Swapping residues in an antibody against a phosphopantetheine-containing protein

The target, a phosphopantetheine-containing protein from Enterobacterales: MSEVIKSEIYSIVCEMLCDAKDLEPETLSEDLPLKSLKLDSLDYVELMVLVKREFDISLSADMFIEHPDMTLGEMCQMLEALR

The starting antibody Fv, numbered sequentially along each chain: VH: EVQLVESGAEVKKPGASVKVSCKASGYTFTKYFITWVRQAPGQGLEWMGWISADSGITNYAQRLQGRVTMTTDTSTSTAYMELRSLRSDDTAVYYCARGFREYRGTGGVSFDPWGQGTLVTVSS VL: DIQMTQSPSSLSASVGDRVTITCRASQSIFVLLNWYQQKPGKAPKLLISADGSRASGVPSRFSGSGSGTDFTLTISSLQPDDFATYYCQQLFLTYFTFGQGTKLEIK

A model of the two together, with the target as the first chain:
Amino acid sequence: MSEVIKSEIYSIVCEMLCDAKDLEPETLSEDLPLKSLKLDSLDYVELMVLVKREFDISLSADMFIEHPDMTLGEMCQMLEALR
Amino acid sequence: EVQLVESGAEVKKPGASVKVSCKASGYTFTKYFITWVRQAPGQGLEWMGWISADSGITNYAQRLQGRVTMTTDTSTSTAYMELRSLRSDDTAVYYCARGFREYRGTGGVSFDPWGQGTLVTVSS
Amino acid sequence: DIQMTQSPSSLSASVGDRVTITCRASQSIFVLLNWYQQKPGKAPKLLISADGSRASGVPSRFSGSGSGTDFTLTISSLQPDDFATYYCQQLFLTYFTFGQGTKLEIK
Repeated sequence: MSEVIKSEIYSIVCEMLCDAKDLEPETLSEDLPLKSLKLDSLDYVELMVLVKREFDISLSADMFIEHPDMTLGEMCQMLEALR
Repeated sequence: EVQLVESGAEVKKPGASVKVSCKASGYTFTKYFITWVRQAPGQGLEWMGWISADSGITNYAQRLQGRVTMTTDTSTSTAYMELRSLRSDDTAVYYCARGFREYRGTGGVSFDPWGQGTLVTVSS
Repeated sequence: DIQMTQSPSSLSASVGDRVTITCRASQSIFVLLNWYQQKPGKAPKLLISADGSRASGVPSRFSGSGSGTDFTLTISSLQPDDFATYYCQQLFLTYFTFGQGTKLEIK
């Protein structure tokens, strides 16, 4: 089991995604490509606000431009490194 | 009626700062972001950034990073935009607009309504 | 930043004409695109929201269409009140970018 699944960042991000996209928690995994969630601009803004508020992380939209095939786990690992 | 009313026109010298206010009424101020857009004479619209009225979190256009500060005062339902180190090419009308909703499920992604605009003239 | 290119930059037309204005994004990441109308000396007004709906008070002769990188604003029968400058706005991730505008003038 990957260390990222146990992280507070992963837990809170997954909660936001489930609420935003009306998903069950079982549909999310660390290997899930973010692009498969079909996030729109409001979802990205909400994520940016969430990680700043909860973890004081300044998330740049450039992360998503530079890593278009990034998985949910990979994103959370990158966020953890930015704490 | 939802309204955004901006502060009056300003004349500034290069190197100065300007702070434009935007007073909101007719809606719950903390439910929407505030966005700022400027328009130089004879030019198109340039997005400057947005601010979450609820959390104070901001996102600025890259060209303005380091020179712009956006804030809100939720007790007065007022947003502020400060632009520092003014140059002559900062001469423009500065608009505030109600942006997208803080909470969405209805897809409020457009800027509506807009303030009346604040002319800022930067001249020697 | 994403580049938005509007075509044409200006257009002369007569009352009653069908008018088409296009907006092309440099990337196809989002389908969220708004249209605004601006008259001289006035703030822009929302015309068409990203979900394709017209803003309050916008006549049915205005419609928006498109997806991917190509978006179109259509005025089915031009009226005197429609002579203005039109802007598209693309929402790309957390950045919002306007097209350069299309000035619609009376012929």

All structures and outcomes here are computer predictions, not measurements.

Q: What does heavy T58M+N59I do in CDR-H2?

A: It is predicted to be harmful, and the start remains the current lead. Heavy N59 rests against target M48, which heavy T58 only grazes. The mutant cannot be placed reliably, and neither swap can be singled out.

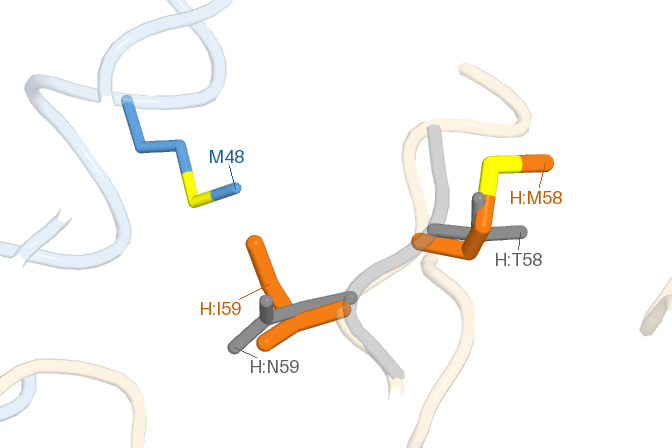
Heavy T58M+N59I on the earlier pose near target M48, with old side chains gray, new ones orange and target residues blue. Here and below, any dashes link polar atoms that lie close in one sampled model; the text counts only contacts that most of the models share.

Q: How does light L91N fare in CDR-L3?

A: Predicted affinity falls. Light L91 makes a backbone hydrogen bond to target S41, and the mutant's pose is uncertain. Asparagine keeps that backbone, so leucine's nonpolar side chain may help position the loop.

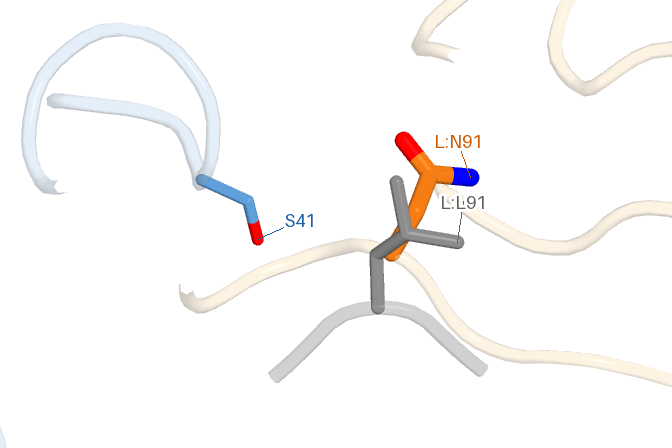
Light L91N on the earlier pose, beside target S41.

Q: What about heavy F100N with light F92H?

A: The mutant ranks lower, with no trustworthy pose. Heavy F100 in CDR-H3 covers target L42 and V45, while light F92 in CDR-L3 meets target I65. More polar replacements plausibly suit these greasy surfaces less well.

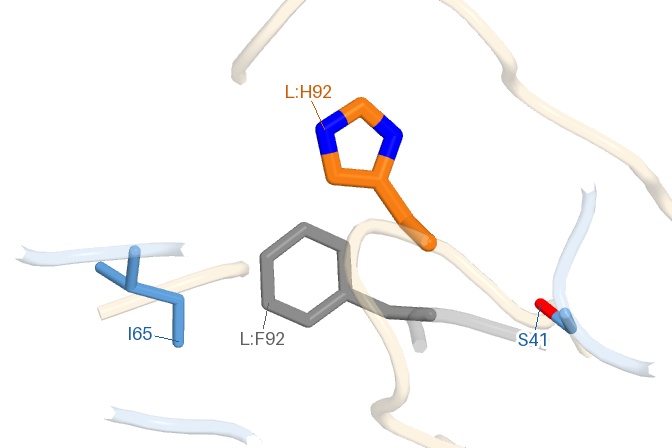
Light F92H on the earlier pose, with target S41 and I65.

Q: What happens with light L32I in CDR-L1?

A: It is predicted to be harmless, but is not kept. Isoleucine lies against target D40 and S41 just as the similarly sized leucine does.

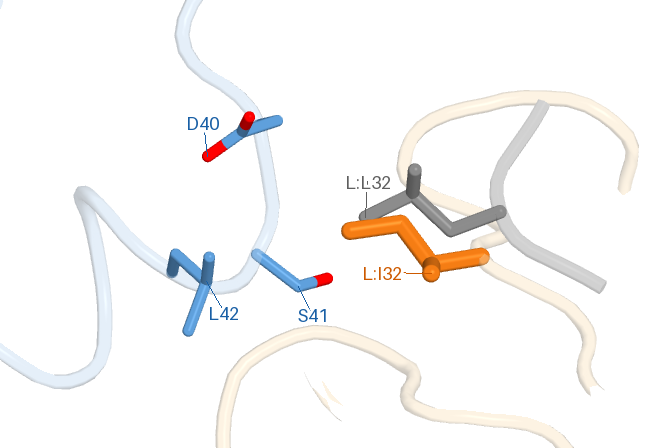
Light L32I with target D40, S41 and L42.

Q: And light L91Y+L93D in CDR-L3?

A: This pair comes out behind in the prediction and cannot be docked with confidence. Both leucines make backbone hydrogen bonds to target S41, and light L93 also nestles among target Y44, A61, F64 and I65. Burying a charge there is probably costly, though the bulkier tyrosine could also be responsible.

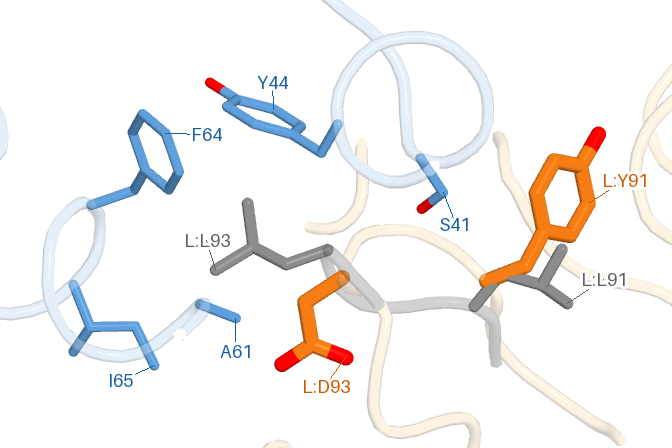
Light L91Y+L93D on the earlier pose, with target S41, Y44, A61, F64 and I65.

Q: What does light I29D+L32E do in CDR-L1?

A: Predicted affinity rises, and this becomes the current lead. Light position 29 has no lasting contact before or after. Light E32 trades leucine's contact with target D40 and S41 for a like charge near D40, and heavy F33 loses target V49. These contacts do not explain the gain.

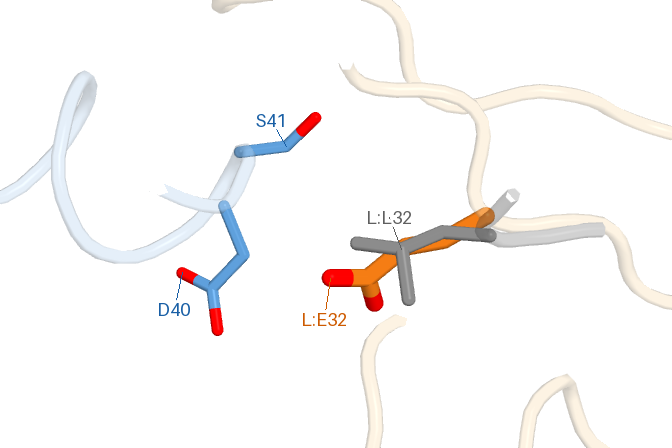
Light L32E beside target D40 and S41.

Q: How does light F92W compare in CDR-L3?

A: It ranks level with the current lead, which stays. Phenylalanine now only brushes target S41 and I65. The larger tryptophan sits more fully against I65, without a predicted benefit.

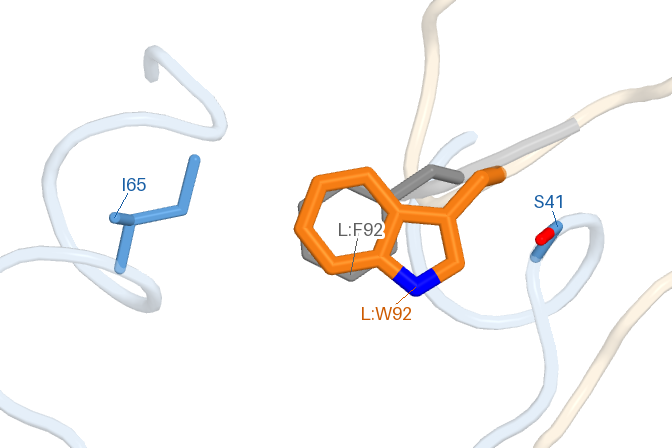
Light F92W with target S41 and I65.

Q: What comes of heavy I57N+N59S in CDR-H2?

A: The mutant is inferior by the score. Heavy N57 keeps target K52 and hydrogen-bonds to the backbone of target M48, but gives up isoleucine's contact with target V49. The short heavy S59 no longer reaches M48. Light L93 and T94 lose target F64 and Y44 respectively, though T94 gains target A61. The new bond seemingly cannot repay the lost packing.

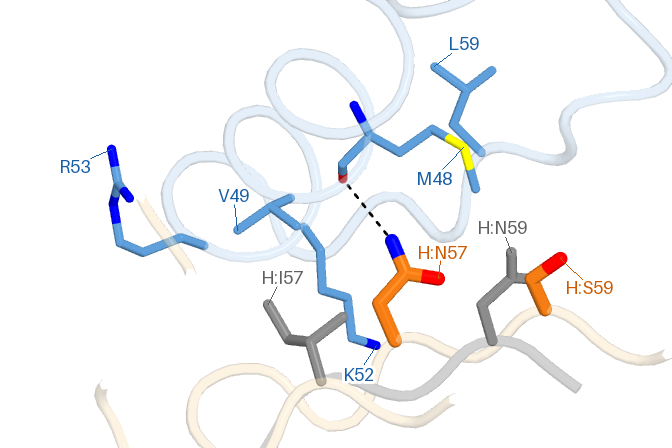
Heavy I57N+N59S with target M48, V49, K52, R53 and L59.

Q: How about heavy F100V with light L91Y?

A: Predicted affinity falls, and the pose becomes unreliable. Valine shrinks the side chain covering target L42 and V45, while tyrosine enlarges the one at target S41. Every mutant so far that replaces light L91 ranks lower, so heavy F100V need not be the cause.

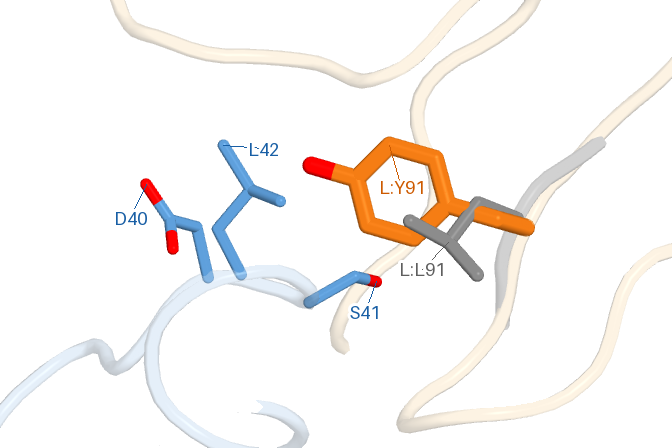
Light L91Y on the earlier pose, with target D40, S41 and L42.

Q: What follows from heavy T58E with light F30L?

A: The prediction is about unchanged, and the pair is not kept. Heavy E58 drops threonine's faint touch on target M48. In CDR-L1, light L30 leans on target K38, whereas phenylalanine skims target L39 and S41. Both positions seem peripheral in this pose.

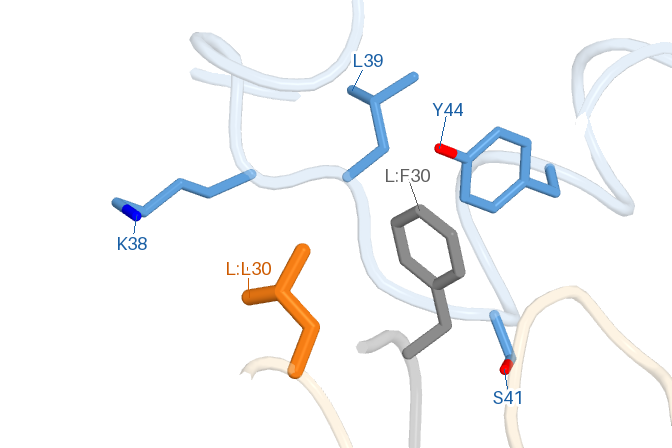
Light F30L with target K38, L39, S41 and Y44.

Q: What does heavy Y103S do in CDR-H3?

A: It is predicted to be helpful and becomes the current lead. Neither side chain holds onto the target, but the pose shifts. Heavy W50 gains target V49, heavy I57 gains target R53, and heavy R101 gains target L42. Meanwhile heavy F100 leaves target L42 and V45, and heavy F33 leaves V45. The effect looks indirect, perhaps through loop shape.

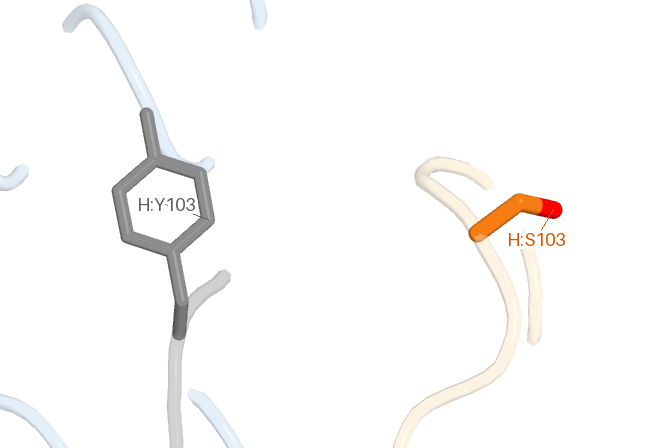
Heavy Y103S, with the old binder laid onto the new pose.

Q: What about heavy W50V+R101W, in CDR-H2 and CDR-H3?

A: Predicted affinity falls sharply. Heavy W50 spans target V45, M48 and V49, and valine loses that whole patch. Heavy W101 still meets target L42 but lacks arginine's charge. Light F30 loses target F64. Heavy F33 regains V45 and heavy R104 forms a salt bridge with target E46, evidently too little to compensate.

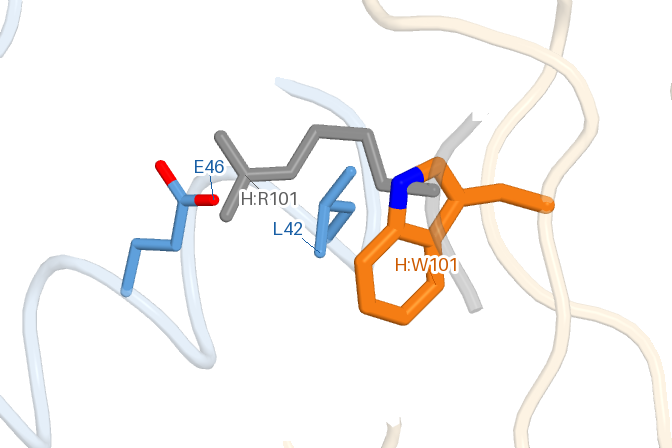
Heavy R101W with target L42 and E46.

Q: And heavy W50I on its own?

A: It ranks lower. Isoleucine gives up target V45, M48 and V49 and merely grazes target L42, while heavy I57 loses target K52 and R53. Heavy R101 and V109 pick up target D40, and light F30 reaches target K35. With valine also losing the patch, tryptophan's breadth seems to matter beyond simple greasiness.

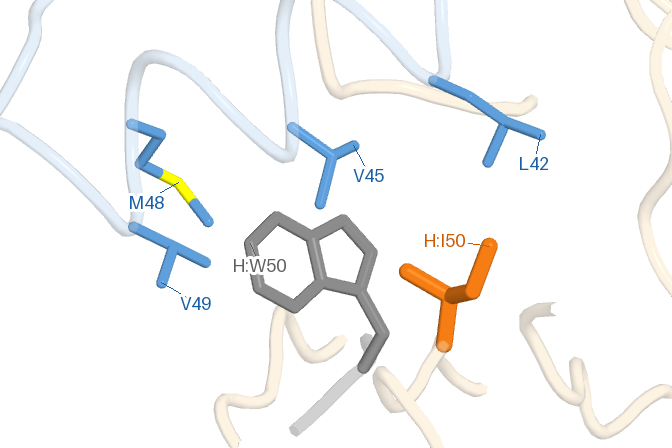
Heavy W50I with target L42, V45, M48 and V49.

Q: How does light T94I fare in CDR-L3?

A: It is predicted to be harmless, and the current lead stands. Both branched side chains fit against target Y44, V45 and M48, so threonine's hydroxyl appears dispensable.

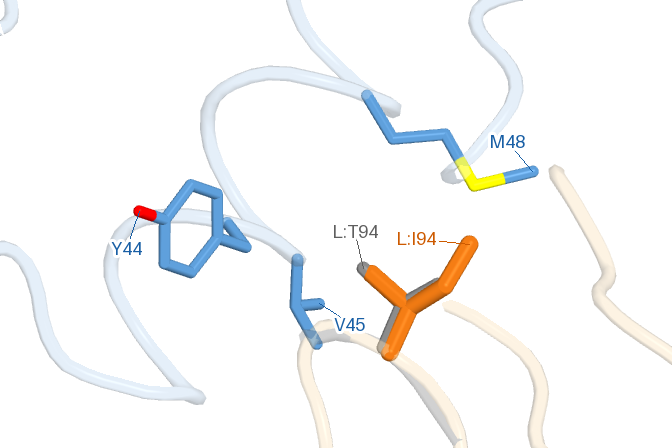
Light T94I with target Y44, V45 and M48.

Q: What does heavy G99I+F100G do in CDR-H3?

A: It comes out far ahead in the prediction and becomes the current lead. Neither old residue engages the target in the shifted pose, and both new ones just brush target L42. Heavy F33 in CDR-H1, however, gains target V45, E46 and V49, while light E32 loses its hydrogen bonds to target S41. Relocating bulk and flexibility within the loop may let F33 settle onto the helix, though neither swap is tested alone.

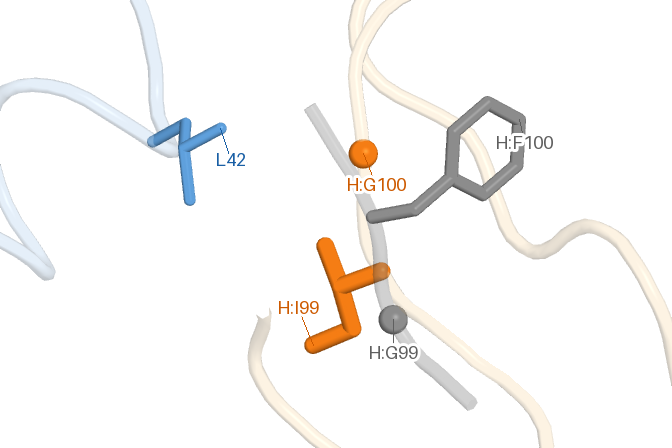
Heavy G99I+F100G near target L42.

Q: What happens with heavy R101S and light F30G?

A: The mutant is far inferior by the score. Heavy R101 now forms salt bridges with target D40 and D43 and lies along target L42. Light F30, formerly peripheral, covers target Y44, F64 and P68. The small replacements keep none of this, so either loss could drive the drop.

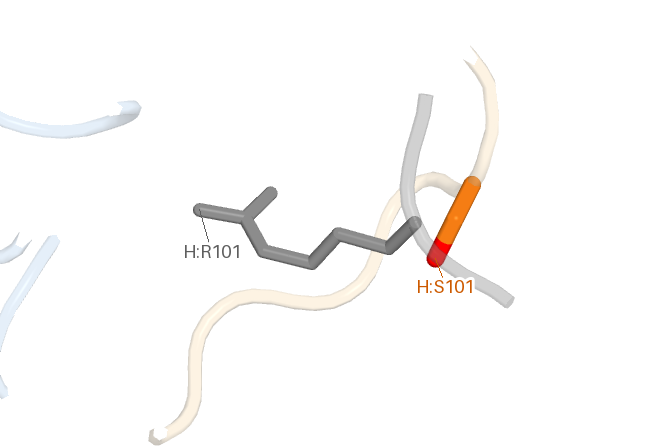
Heavy R101S, with the old binder laid onto the new pose.

Q: How about heavy F33W with light L93S?

A: Predicted affinity drops steeply. Heavy W33 keeps target L42, V45 and E46 but loses V49, as does heavy S52. Light S93 keeps target Y44 and A61 but falls short of F64 and I65. Light F96 loses V45, while light E32 regains its bonds to target S41. Thinner hydrophobic contact on both chains is the likely cost.

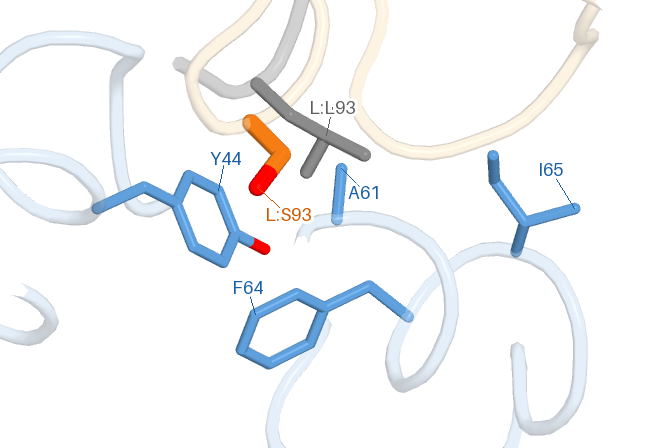
Light L93S with target Y44, A61, F64 and I65.

Q: What does heavy S52N+I57R do in CDR-H2?

A: It ranks far lower. Heavy N52 leaves target V49 and hardly reaches target E46. Heavy R57 makes a salt bridge with E46, but replaces isoleucine's contacts with target V49, K52 and R53 with a like charge near R53. Heavy F33 and W50 lose V49 too, and W50 loses target M48. Heavy I99 gains target L42, while heavy R101 nears the positive target K21. Lost packing and repulsion probably outweigh the new bridge.

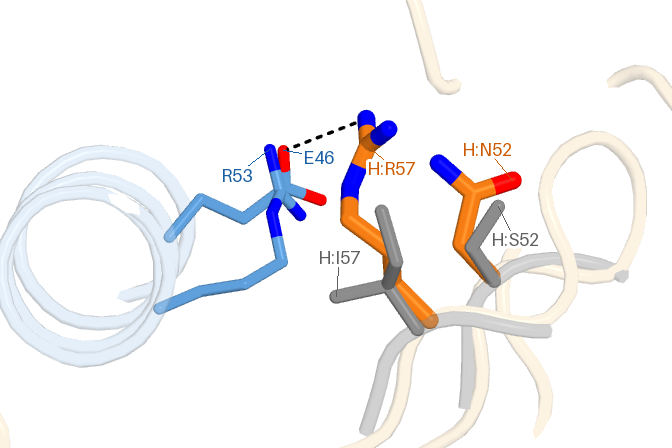
Heavy S52N+I57R with target E46 and R53, the old binder laid onto the new pose.

The best design carries light I29D+L32E and heavy G99I+F100G+Y103S. It is far ahead of the start in the prediction, with a confidently modelled interface.

Its sequence: VH: EVQLVESGAEVKKPGASVKVSCKASGYTFTKYFITWVRQAPGQGLEWMGWISADSGITNYAQRLQGRVTMTTDTSTSTAYMELRSLRSDDTAVYYCARIGRESRGTGGVSFDPWGQGTLVTVSS VL: DIQMTQSPSSLSASVGDRVTITCRASQSDFVELNWYQQKPGKAPKLLISADGSRASGVPSRFSGSGSGTDFTLTISSLQPDDFATYYCQQLFLTYFTFGQGTKLEIK

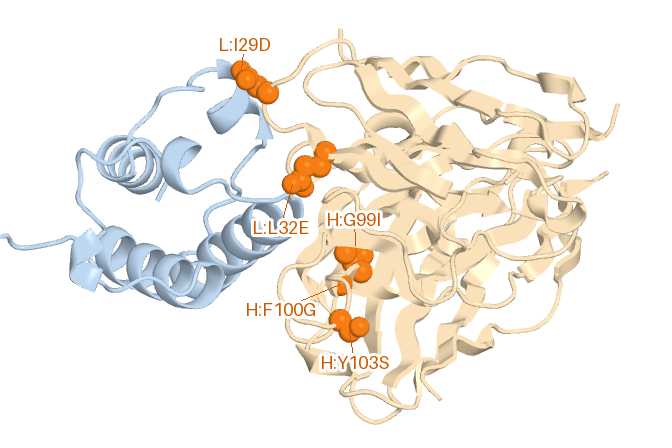
The final complex, target pale blue and binder pale orange, with changed side chains as orange spheres.

For this target, the predictions favor broad hydrophobic cover of the helical face bearing V45, M48 and V49. Aromatic heavy F33 and W50 supply it, alongside small heavy S52, nonpolar heavy I57, and heavy N59 at M48. The target's Y44, A61, F64 and I65 patch is served by light L93, flanked by aromatic light F30 and F92. Leucine is favored at light 91, by target S41, while light 94 accepts threonine or isoleucine.

Complementary charges complete the modelled interface: heavy R101 pairs with target D40 and D43, and light D29 ends up paired with target K35. The predictions also favor trimming heavy Y103 and combining isoleucine and glycine at heavy 99 and 100, apparently for how they seat other residues.

They disfavor shrinking heavy W50 or replacing light L91. Less certainly, since these swaps come in pairs, they disfavor polar or charged residues at heavy 57 and light 93, and stripping the side chains of heavy R101 and light F30.